Designing a minibinder for Moesin/ezrin/radixin homolog 1

The target is Moesin/ezrin/radixin homolog 1, from Ecdysozoa.

Target sequence: MIQNYCQIARKERRTFIASKILQKNAVGQELYEQVFYALDLDERDYFGLQFMDHYHVQHWLDPVKRITKQVPIGPPFTFRFRVKFYTSEPNNLREELTRYQFFLQLKQDIQSGKLECPRELACELAALALQSELGDYNPVEHTAALISEFRFHPEQDEEMEIAILEKFTTCRCYIFSKGL

Starting binder sequence: MASKEEILEKAEKSLKSGSVKSLFLNFGAEDLEISAMEDDDGAFLEITLSNPNGEEITVRRPLN

Co-folded model of the target and the binder:
Amino acid sequence: MIQNYCQIARKERRTFIASKILQKNAVGQELYEQVFYALDLDERDYFGLQFMDHYHVQHWLDPVKRITKQVPIGPPFTFRFRVKFYTSEPNNLREELTRYQFFLQLKQDIQSGKLECPRELACELAALALQSELGDYNPVEHTAALISEFRFHPEQDEEMEIAILEKFTTCRCYIFSKGL
Amino acid sequence: MASKEEILEKAEKSLKSGSVKSLFLNFGAEDLEISAMEDDDGAFLEITLSNPNGEEITVRRPLN
């Protein structure tokens, strides 16, 4: 991963070439910029890259520190792209990728109990998850019984399912392109 | 609901377009892993998308 690898690495199957971003002096900011560019993502303030240490503890990549000084496992240095800062106003998120990633991560964290969430916010996020799975509300197909087949919250009850349905009927047309 | 095969076909089309954002969304990915790597042709990012069905797609992006 260091400059010396460039001269040797060019001729080997799985070798290392020092690059500007991967040199021992490269700071986390440089990787963040490459990742956000690769994802064509403008709403960058919510996201981070997580790495794992030898004890399987997750850490956020610090943009001002050298990558080699903070990431203990590698090369290759491996990261997970995750939401770092949740907004209380998820309806204000503009990009489809941002909305989708907030969804998945909040759904997982709320379902697992890792994040306690106000019930009203949880219902709003569940309605957006439904829109992402099913498309816009259809009163013939999308009933409370259908919603009861999904698990969005560990304490989900009938009252919550009704609230989710109500919010789903009023979801804006921030249509997740049907990946289906 | 689209079938598994339809989801994968759509993701493969997104691979041809080169848009990781579009691929992420069309694949229905729930997780995105990034590895900074090097091979004989240079340094690159290896981006692995995983969906709820346990399927993975890996995309390679060269670094400058």

Structures and outcomes alike are computed, so every verdict here is a prediction, not a measurement.

1. Problem: The starting binder is the first working design, and it has no reliable pose from which to read contacts. What does I47Y, in its second strand, do? Solution: Predicted affinity decreases, and the edit is dropped. The variant cannot be placed reliably either, so contacts offer no explanation.

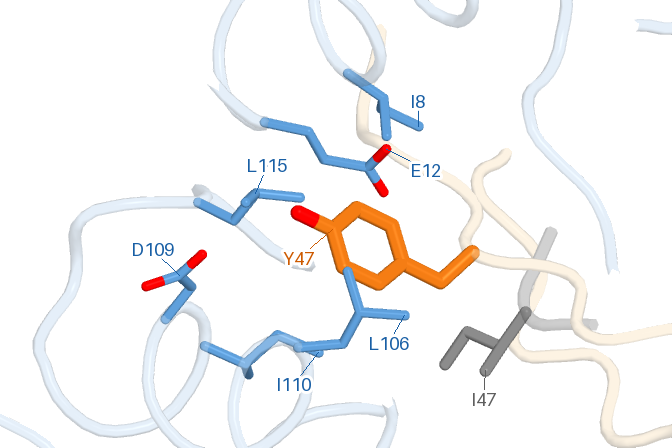
I47Y in an overlay near target I8, E12, L106 and I110, with the old side chain gray, the new one orange and target residues blue. These views use one predicted model apiece and draw its polar contacts as dashes; the description keeps to bonds found in a majority of the models.

2. Problem: L8Q/L63I alters the binder's first helix and a loop, where neither leucine has known contacts. How does it fare? Solution: Predicted affinity increases, and this becomes the working design. A pose emerges in which I63 lies against target I21 and Q34, while Q8 makes no lasting contact. The isoleucine may supply a useful hydrophobic anchor, but the two edits cannot be separated.

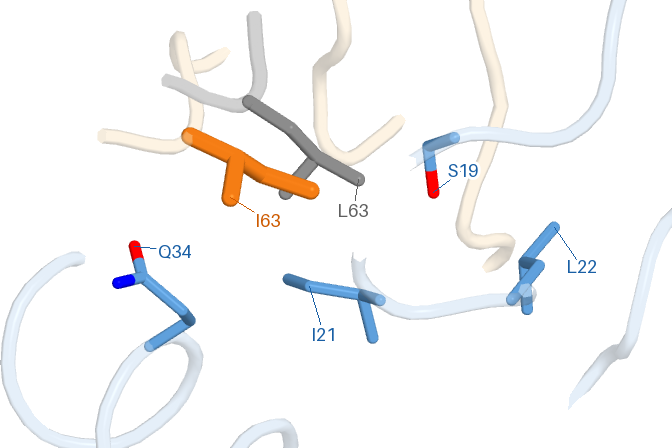
L63I with target S19, I21, L22 and Q34.

3. Problem: Binder E38, in the first strand, rests on target F16, A18 and S19 and hydrogen-bonds to the S19 backbone. Binder R60, in the third, forms a salt bridge with target E12. What follows from E38R/R60L? Solution: The variant is rejected because predicted affinity decreases. Its pose is uncertain. Leucine cannot keep the salt bridge, and arginine reverses the charge at 38, so either edit could be responsible.

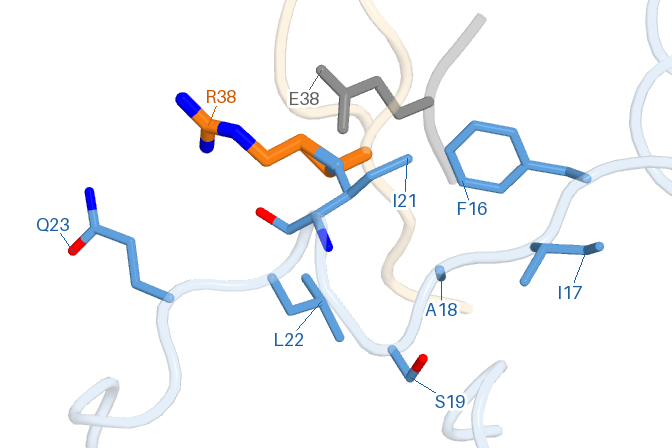
E38R with target F16, A18, S19 and their neighbors.

4. Problem: Binder R61, also in the third strand, leans on target A38. What is the effect of R61Q? Solution: Predicted affinity holds about steady, and the edit is not kept. Q61 touches the same alanine, suggesting that this contact needs no charge. Binder K21 picks up a contact with target L39 as binder L32 loses one.

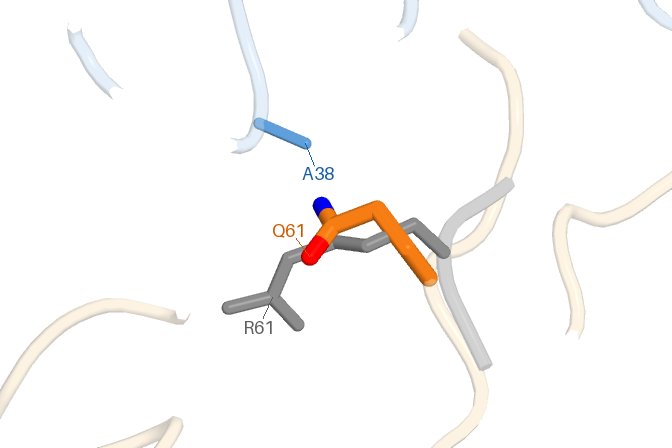
R61Q in an overlay beside target A38.

5. Problem: In the working design, binder I47 only grazes target A38. What does I47Y do in this setting? Solution: Predicted affinity increases, and Y47 is carried forward. The larger ring settles on target A38 and the pose shifts, bringing binder V20, K21 and L45 against target A38, L39 and L31, respectively. Binder K21 loses its contacts with target D40 and its salt bridge to target E95. Better hydrophobic packing probably outweighs those losses. The same edit hurt the starting binder, perhaps because that design had no settled interface for the ring to improve.

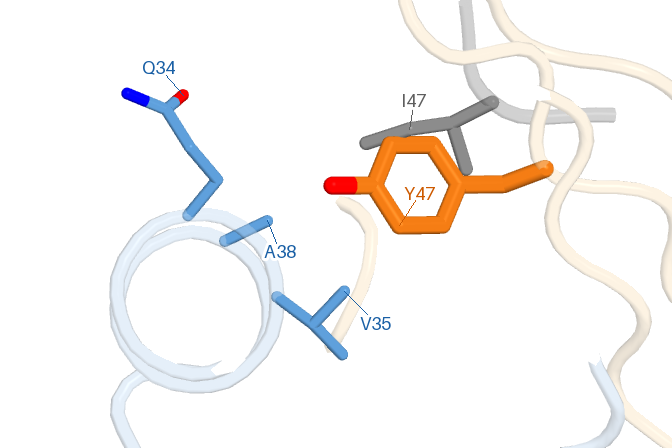
I47Y with target Q34, V35 and A38.

6. Problem: Binder A2, in the N-terminal loop, has no lasting contact with the target. How does A2R compare? Solution: Predicted affinity is essentially unchanged, so alanine stays. The arginine finds no steady partner either, which probably explains the lack of effect.

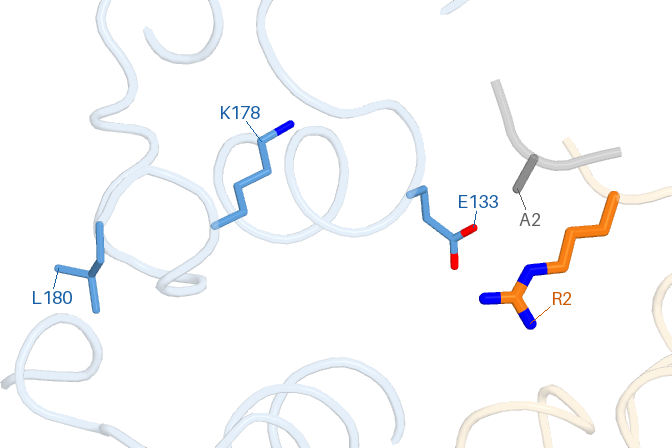
A2R with target E133, K178 and L180.

7. Problem: Binder E30, in the first strand, sits against target L104. What happens with E30I? Solution: Predicted affinity decreases sharply, no dependable pose remains, and the edit is discarded. A neighboring leucine evidently does not guarantee that a hydrophobic residue will suit. The position may need some polarity, though the contacts do not establish why.

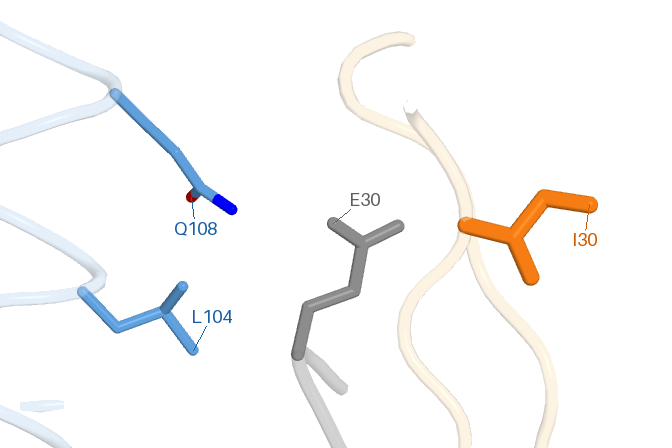
E30I in an overlay near target L104 and Q108.

8. Problem: Binder L25, in the second helix, nestles against target E96, L97 and Y100. Binder A36, in the first strand, shares a backbone hydrogen bond with target F77. What does L25N/A36D do? Solution: A large decrease in predicted affinity rules it out, and the binder can no longer be placed with confidence. Asparagine gives up leucine's nonpolar surface, while aspartate brings a charge near a phenylalanine. Either could disrupt the interface.

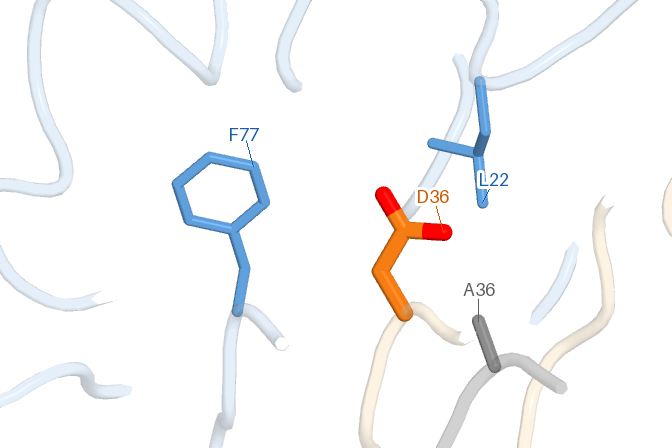
A36D with target L22 and F77.

9. Problem: Binder V20, in the second helix, touches target A38 and L39, and binder A36 has its backbone bond to target F77. How does V20L/A36I fare? Solution: Predicted affinity increases, and both edits enter the working design. L20 keeps the same partners. I36 retains the backbone bond and adds packing against target L22, L31, I67, F77 and F79. As the pose shifts, binder K21 regains its bonds to the target's D40 backbone and E95 and touches target L97. Filling the hydrophobic patch beside position 36 is a plausible cause, although L20 may contribute.

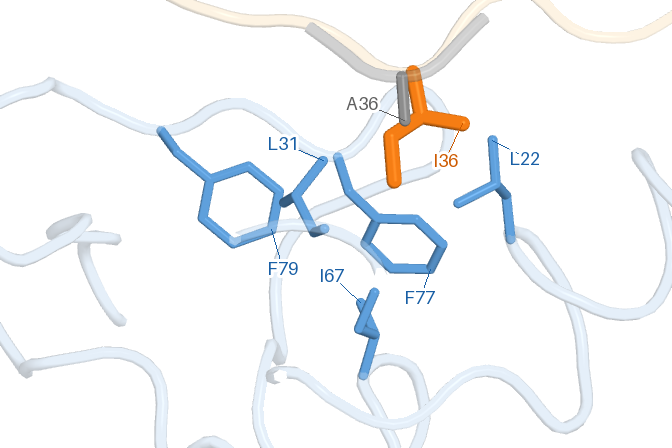
A36I with target L22, L31, I67, F77 and F79.

10. Problem: Binder K21, in the second helix, touches target L39, D40 and L97, bonds to the D40 backbone and forms salt bridges with D40 and E95. In the binder's strands, S35 hydrogen-bonds to target T78, E38 now lacks a steady partner, and A43 brushes target S19 and L22. What comes of K21H/S35N/E38L/A43S? Solution: Predicted affinity decreases, and none is kept. H21 touches target L97 and bonds to the L39 backbone but forms neither salt bridge. N35 keeps the bond to target T78, L38 meets target L22, K24, I67 and F77, and S43 bonds to the target's L22 backbone. The pose shifts, adding a salt bridge from binder E33 to target R80 but costing binder L20, I36 and L45 some packing. The lost packing and lysine charge may outweigh the gains.

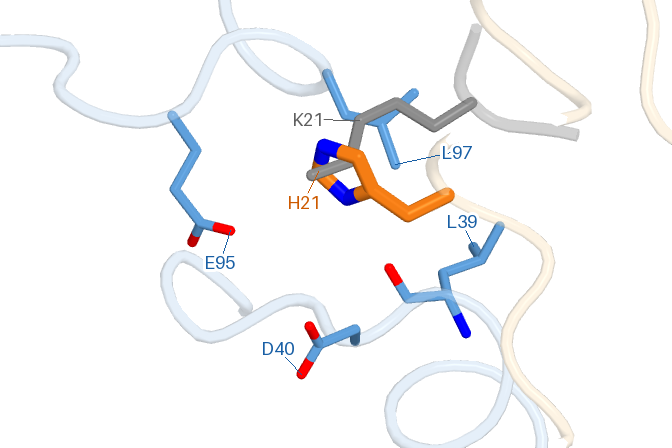
K21H with target L39, D40, E95 and L97.

11. Problem: Binder D31, in the first strand, forms a salt bridge with target R80, and loop residue I63 lies on target L22 and Q34. What is the result of D31V/I63V? Solution: There is little change in predicted affinity, and the working design stands. V31 rests against target R80, and the smaller V63 keeps only target Q34. Binder E33 takes over the salt bridge to R80, which may compensate for the missing aspartate.

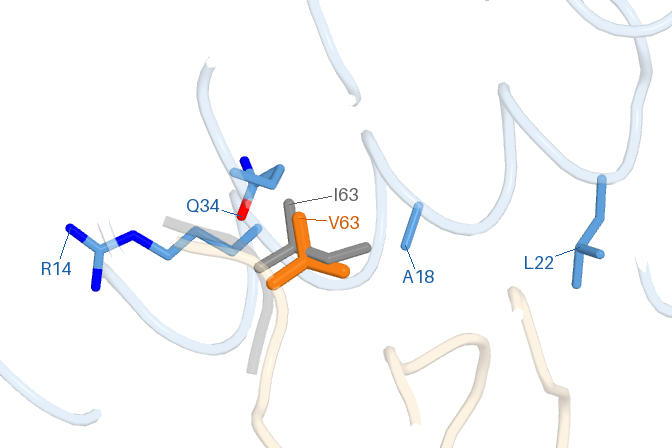
I63V with target R14, A18, L22 and Q34.

12. Problem: Binder L32, in the first strand, contacts target L39 and F81 and pairs with the F81 backbone. Binder E38 has no steady contact. What does L32V/E38I do? Solution: Predicted affinity decreases, so the variant is set aside. In a different pose, V32 only skims target Y100, Q101 and L104, while I38 meets target A18, I21 and L31 and pairs with the F77 backbone. The strand appears to have slipped, perhaps because valine fills less space or because isoleucine favors another alignment.

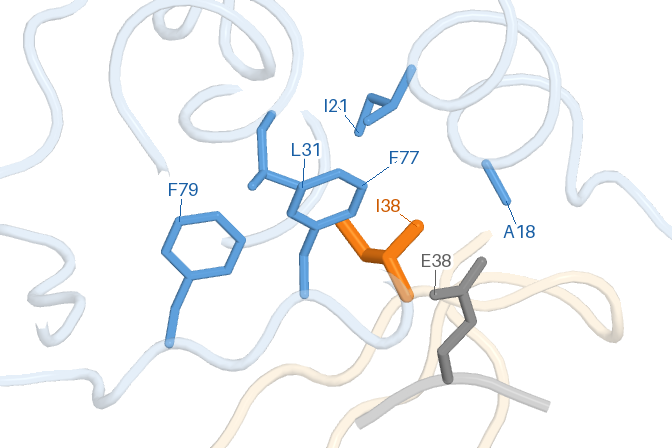
E38I in an overlay with target A18, I21, L31, F77 and F79.

13. Problem: Binder F24, in the second helix, lies on target L97 and Y100, and the backbone of binder loop residue A29 bonds to Y100. In the first strand, binder I34 touches target V35 and pairs with the F79 backbone. Binder D41, in a loop, has no lasting contact. How does F24Q/A29E/I34W/D41E perform? Solution: Predicted affinity decreases steeply, leaving no trustworthy pose, and the variant is dropped. Losing the aromatic ring at 24 or crowding the strand with tryptophan could explain this, but no edit is isolated.

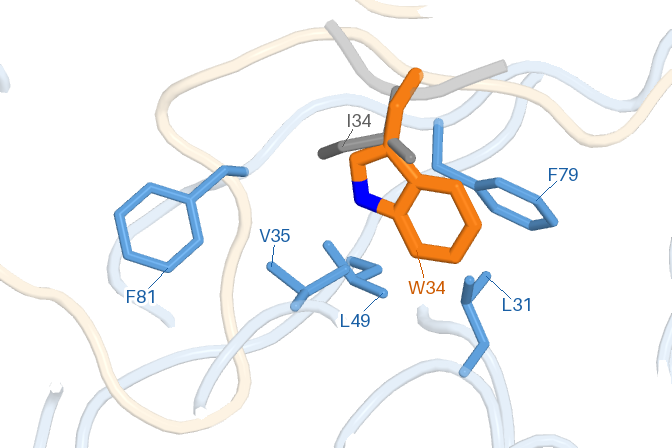
I34W in an overlay with target L31, V35, L49, F79 and F81.

14. Problem: Binder L25 contacts target E96, L97 and Y100, and binder A29 bonds to Y100 through its backbone. In the first strand, binder M37 touches target P76 and E38 has no steady partner. What about L25F/A29G/M37V/E38Q? Solution: This variant is discarded after a large decrease in predicted affinity, with its pose unresolved. Phenylalanine may fit poorly where leucine sat, or valine may fall short of the proline; the cause remains open.

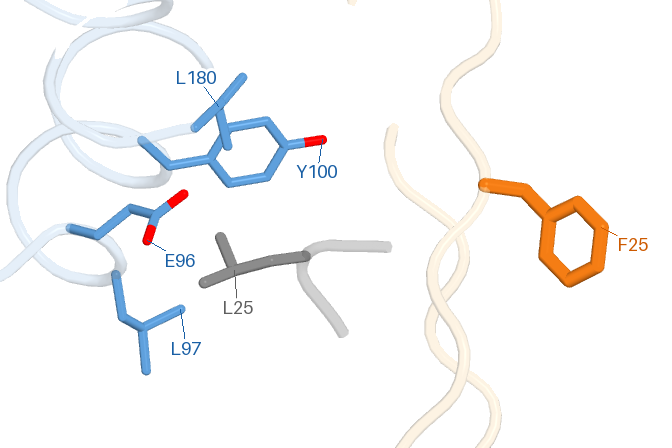
L25F in an overlay with target E96, L97 and Y100.

15. Problem: Binder L32 and I34 pair with the backbones of target F81 and F79, while their side chains meet target L39 and F81, and V35, respectively. What does L32M/I34K do? Solution: Predicted affinity decreases greatly, and both edits are rejected. No reliable pose survives. Burying lysine's charge among nonpolar residues is a likely penalty, though the flexible methionine may also matter.

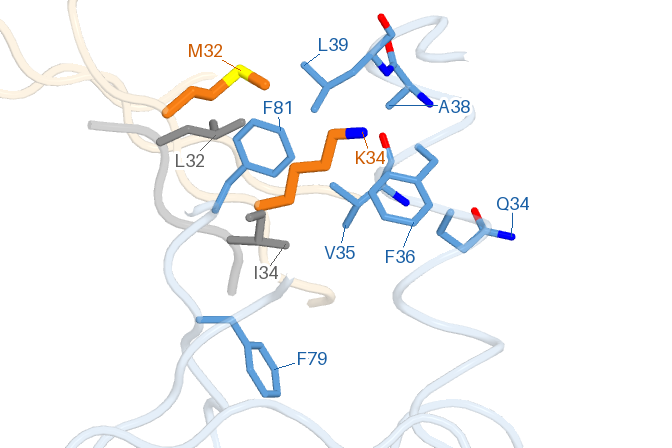
L32M/I34K in an overlay with target V35, L39, F79 and F81.

16. Problem: Binder A29 hydrogen-bonds to target Y100 through its backbone. What does A29G do alone? Solution: Predicted affinity stays about level, and alanine is retained. Glycine keeps the bond, which needs no side chain, although a shift in pose separates binder K21 from target E95 and binder E30 from target L104. A29G alone therefore seems unlikely to explain the decrease in variant 14.

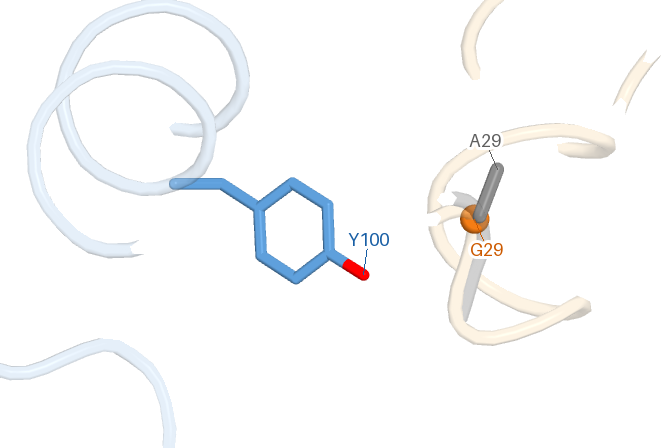
A29G beside target Y100.

17. Problem: Binder S14 and S17, in the first helix, have no steady contacts. The backbone of binder loop residue G28 bonds to target Y100, and binder E30 touches target L104. How does S14A/S17R/G28P/E30T fare? Solution: Predicted affinity increases, and all four edits are kept. A14 and R17 make no lasting contacts, P28 only brushes target Y100, and T30 stays against target L104. Binder K21 loses its salt bridge to target D40. These contacts do not explain the gain. Proline may stiffen the loop, or alanine and arginine may stabilize the helix. Threonine is branched like the isoleucine of variant 7, so its hydroxyl or smaller size may be why it is tolerated.

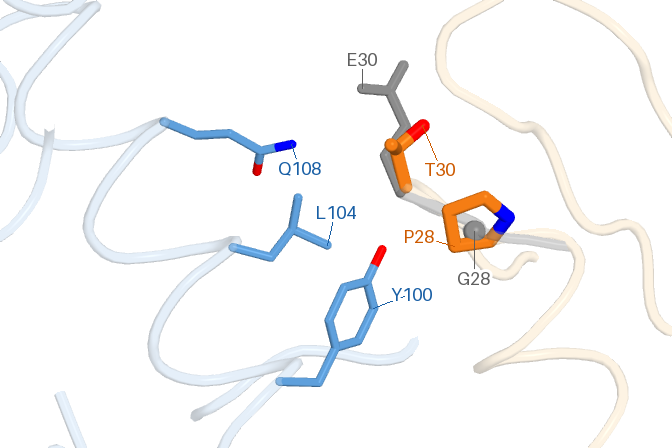
G28P/E30T with target Y100, L104 and Q108.

Variant 17 is the best design overall, with a confidently modelled interface and a large increase in predicted affinity over the start. It carries L8Q/S14A/S17R/V20L/G28P/E30T/A36I/I47Y/L63I.

Final binder sequence: MASKEEIQEKAEKALKRGSLKSLFLNFPATDLEISIMEDDDGAFLEYTLSNPNGEEITVRRPIN

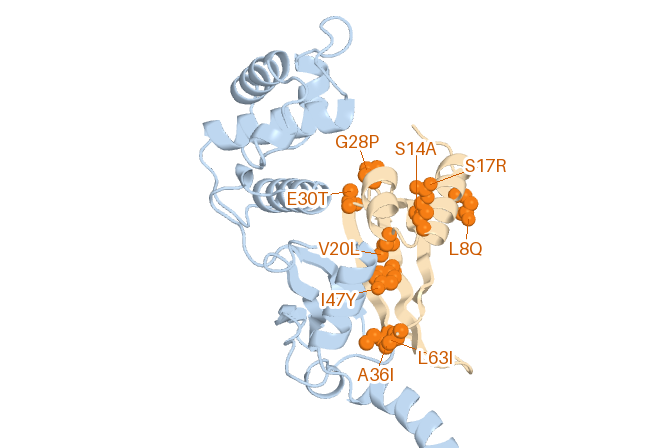
The whole final complex, with the target pale blue, the binder pale orange and side chains that differ from the start shown as orange spheres.

For this target, the predictions favor a binder strand that pairs backbone to backbone with target F81, F79 and F77 through binder positions 32, 34 and 36. These suit medium-sized aliphatic side chains: L32 against target L39 and F81, I34 against V35, and I36 against I67 and F79. Between them, binder D31 and S35 provide polar partners for target R80 and T78, though the aspartate appears replaceable when binder E33 can take its role.

The predictions also favor hydrophobic cover on the target's helices. Binder L20 and Y47 meet target A38, binder L45 meets target L31 and Q34, and binder F24 and L25 meet target L97 and Y100. Binder K21 adds a positive charge beside target E95, and position 30 accepts glutamate or threonine against target L104.

The clearest single edit to avoid is isoleucine at binder position 30. Combined edits also caution against charge at 34 or 36, tryptophan at 34, valine at 32, and replacing F24 or L25, although none of these is tested alone. Extra hydrophobic contacts at binder position 38 come with a displaced pose and lower predicted affinity, so the predictions favor adding packing that preserves the strand pairing.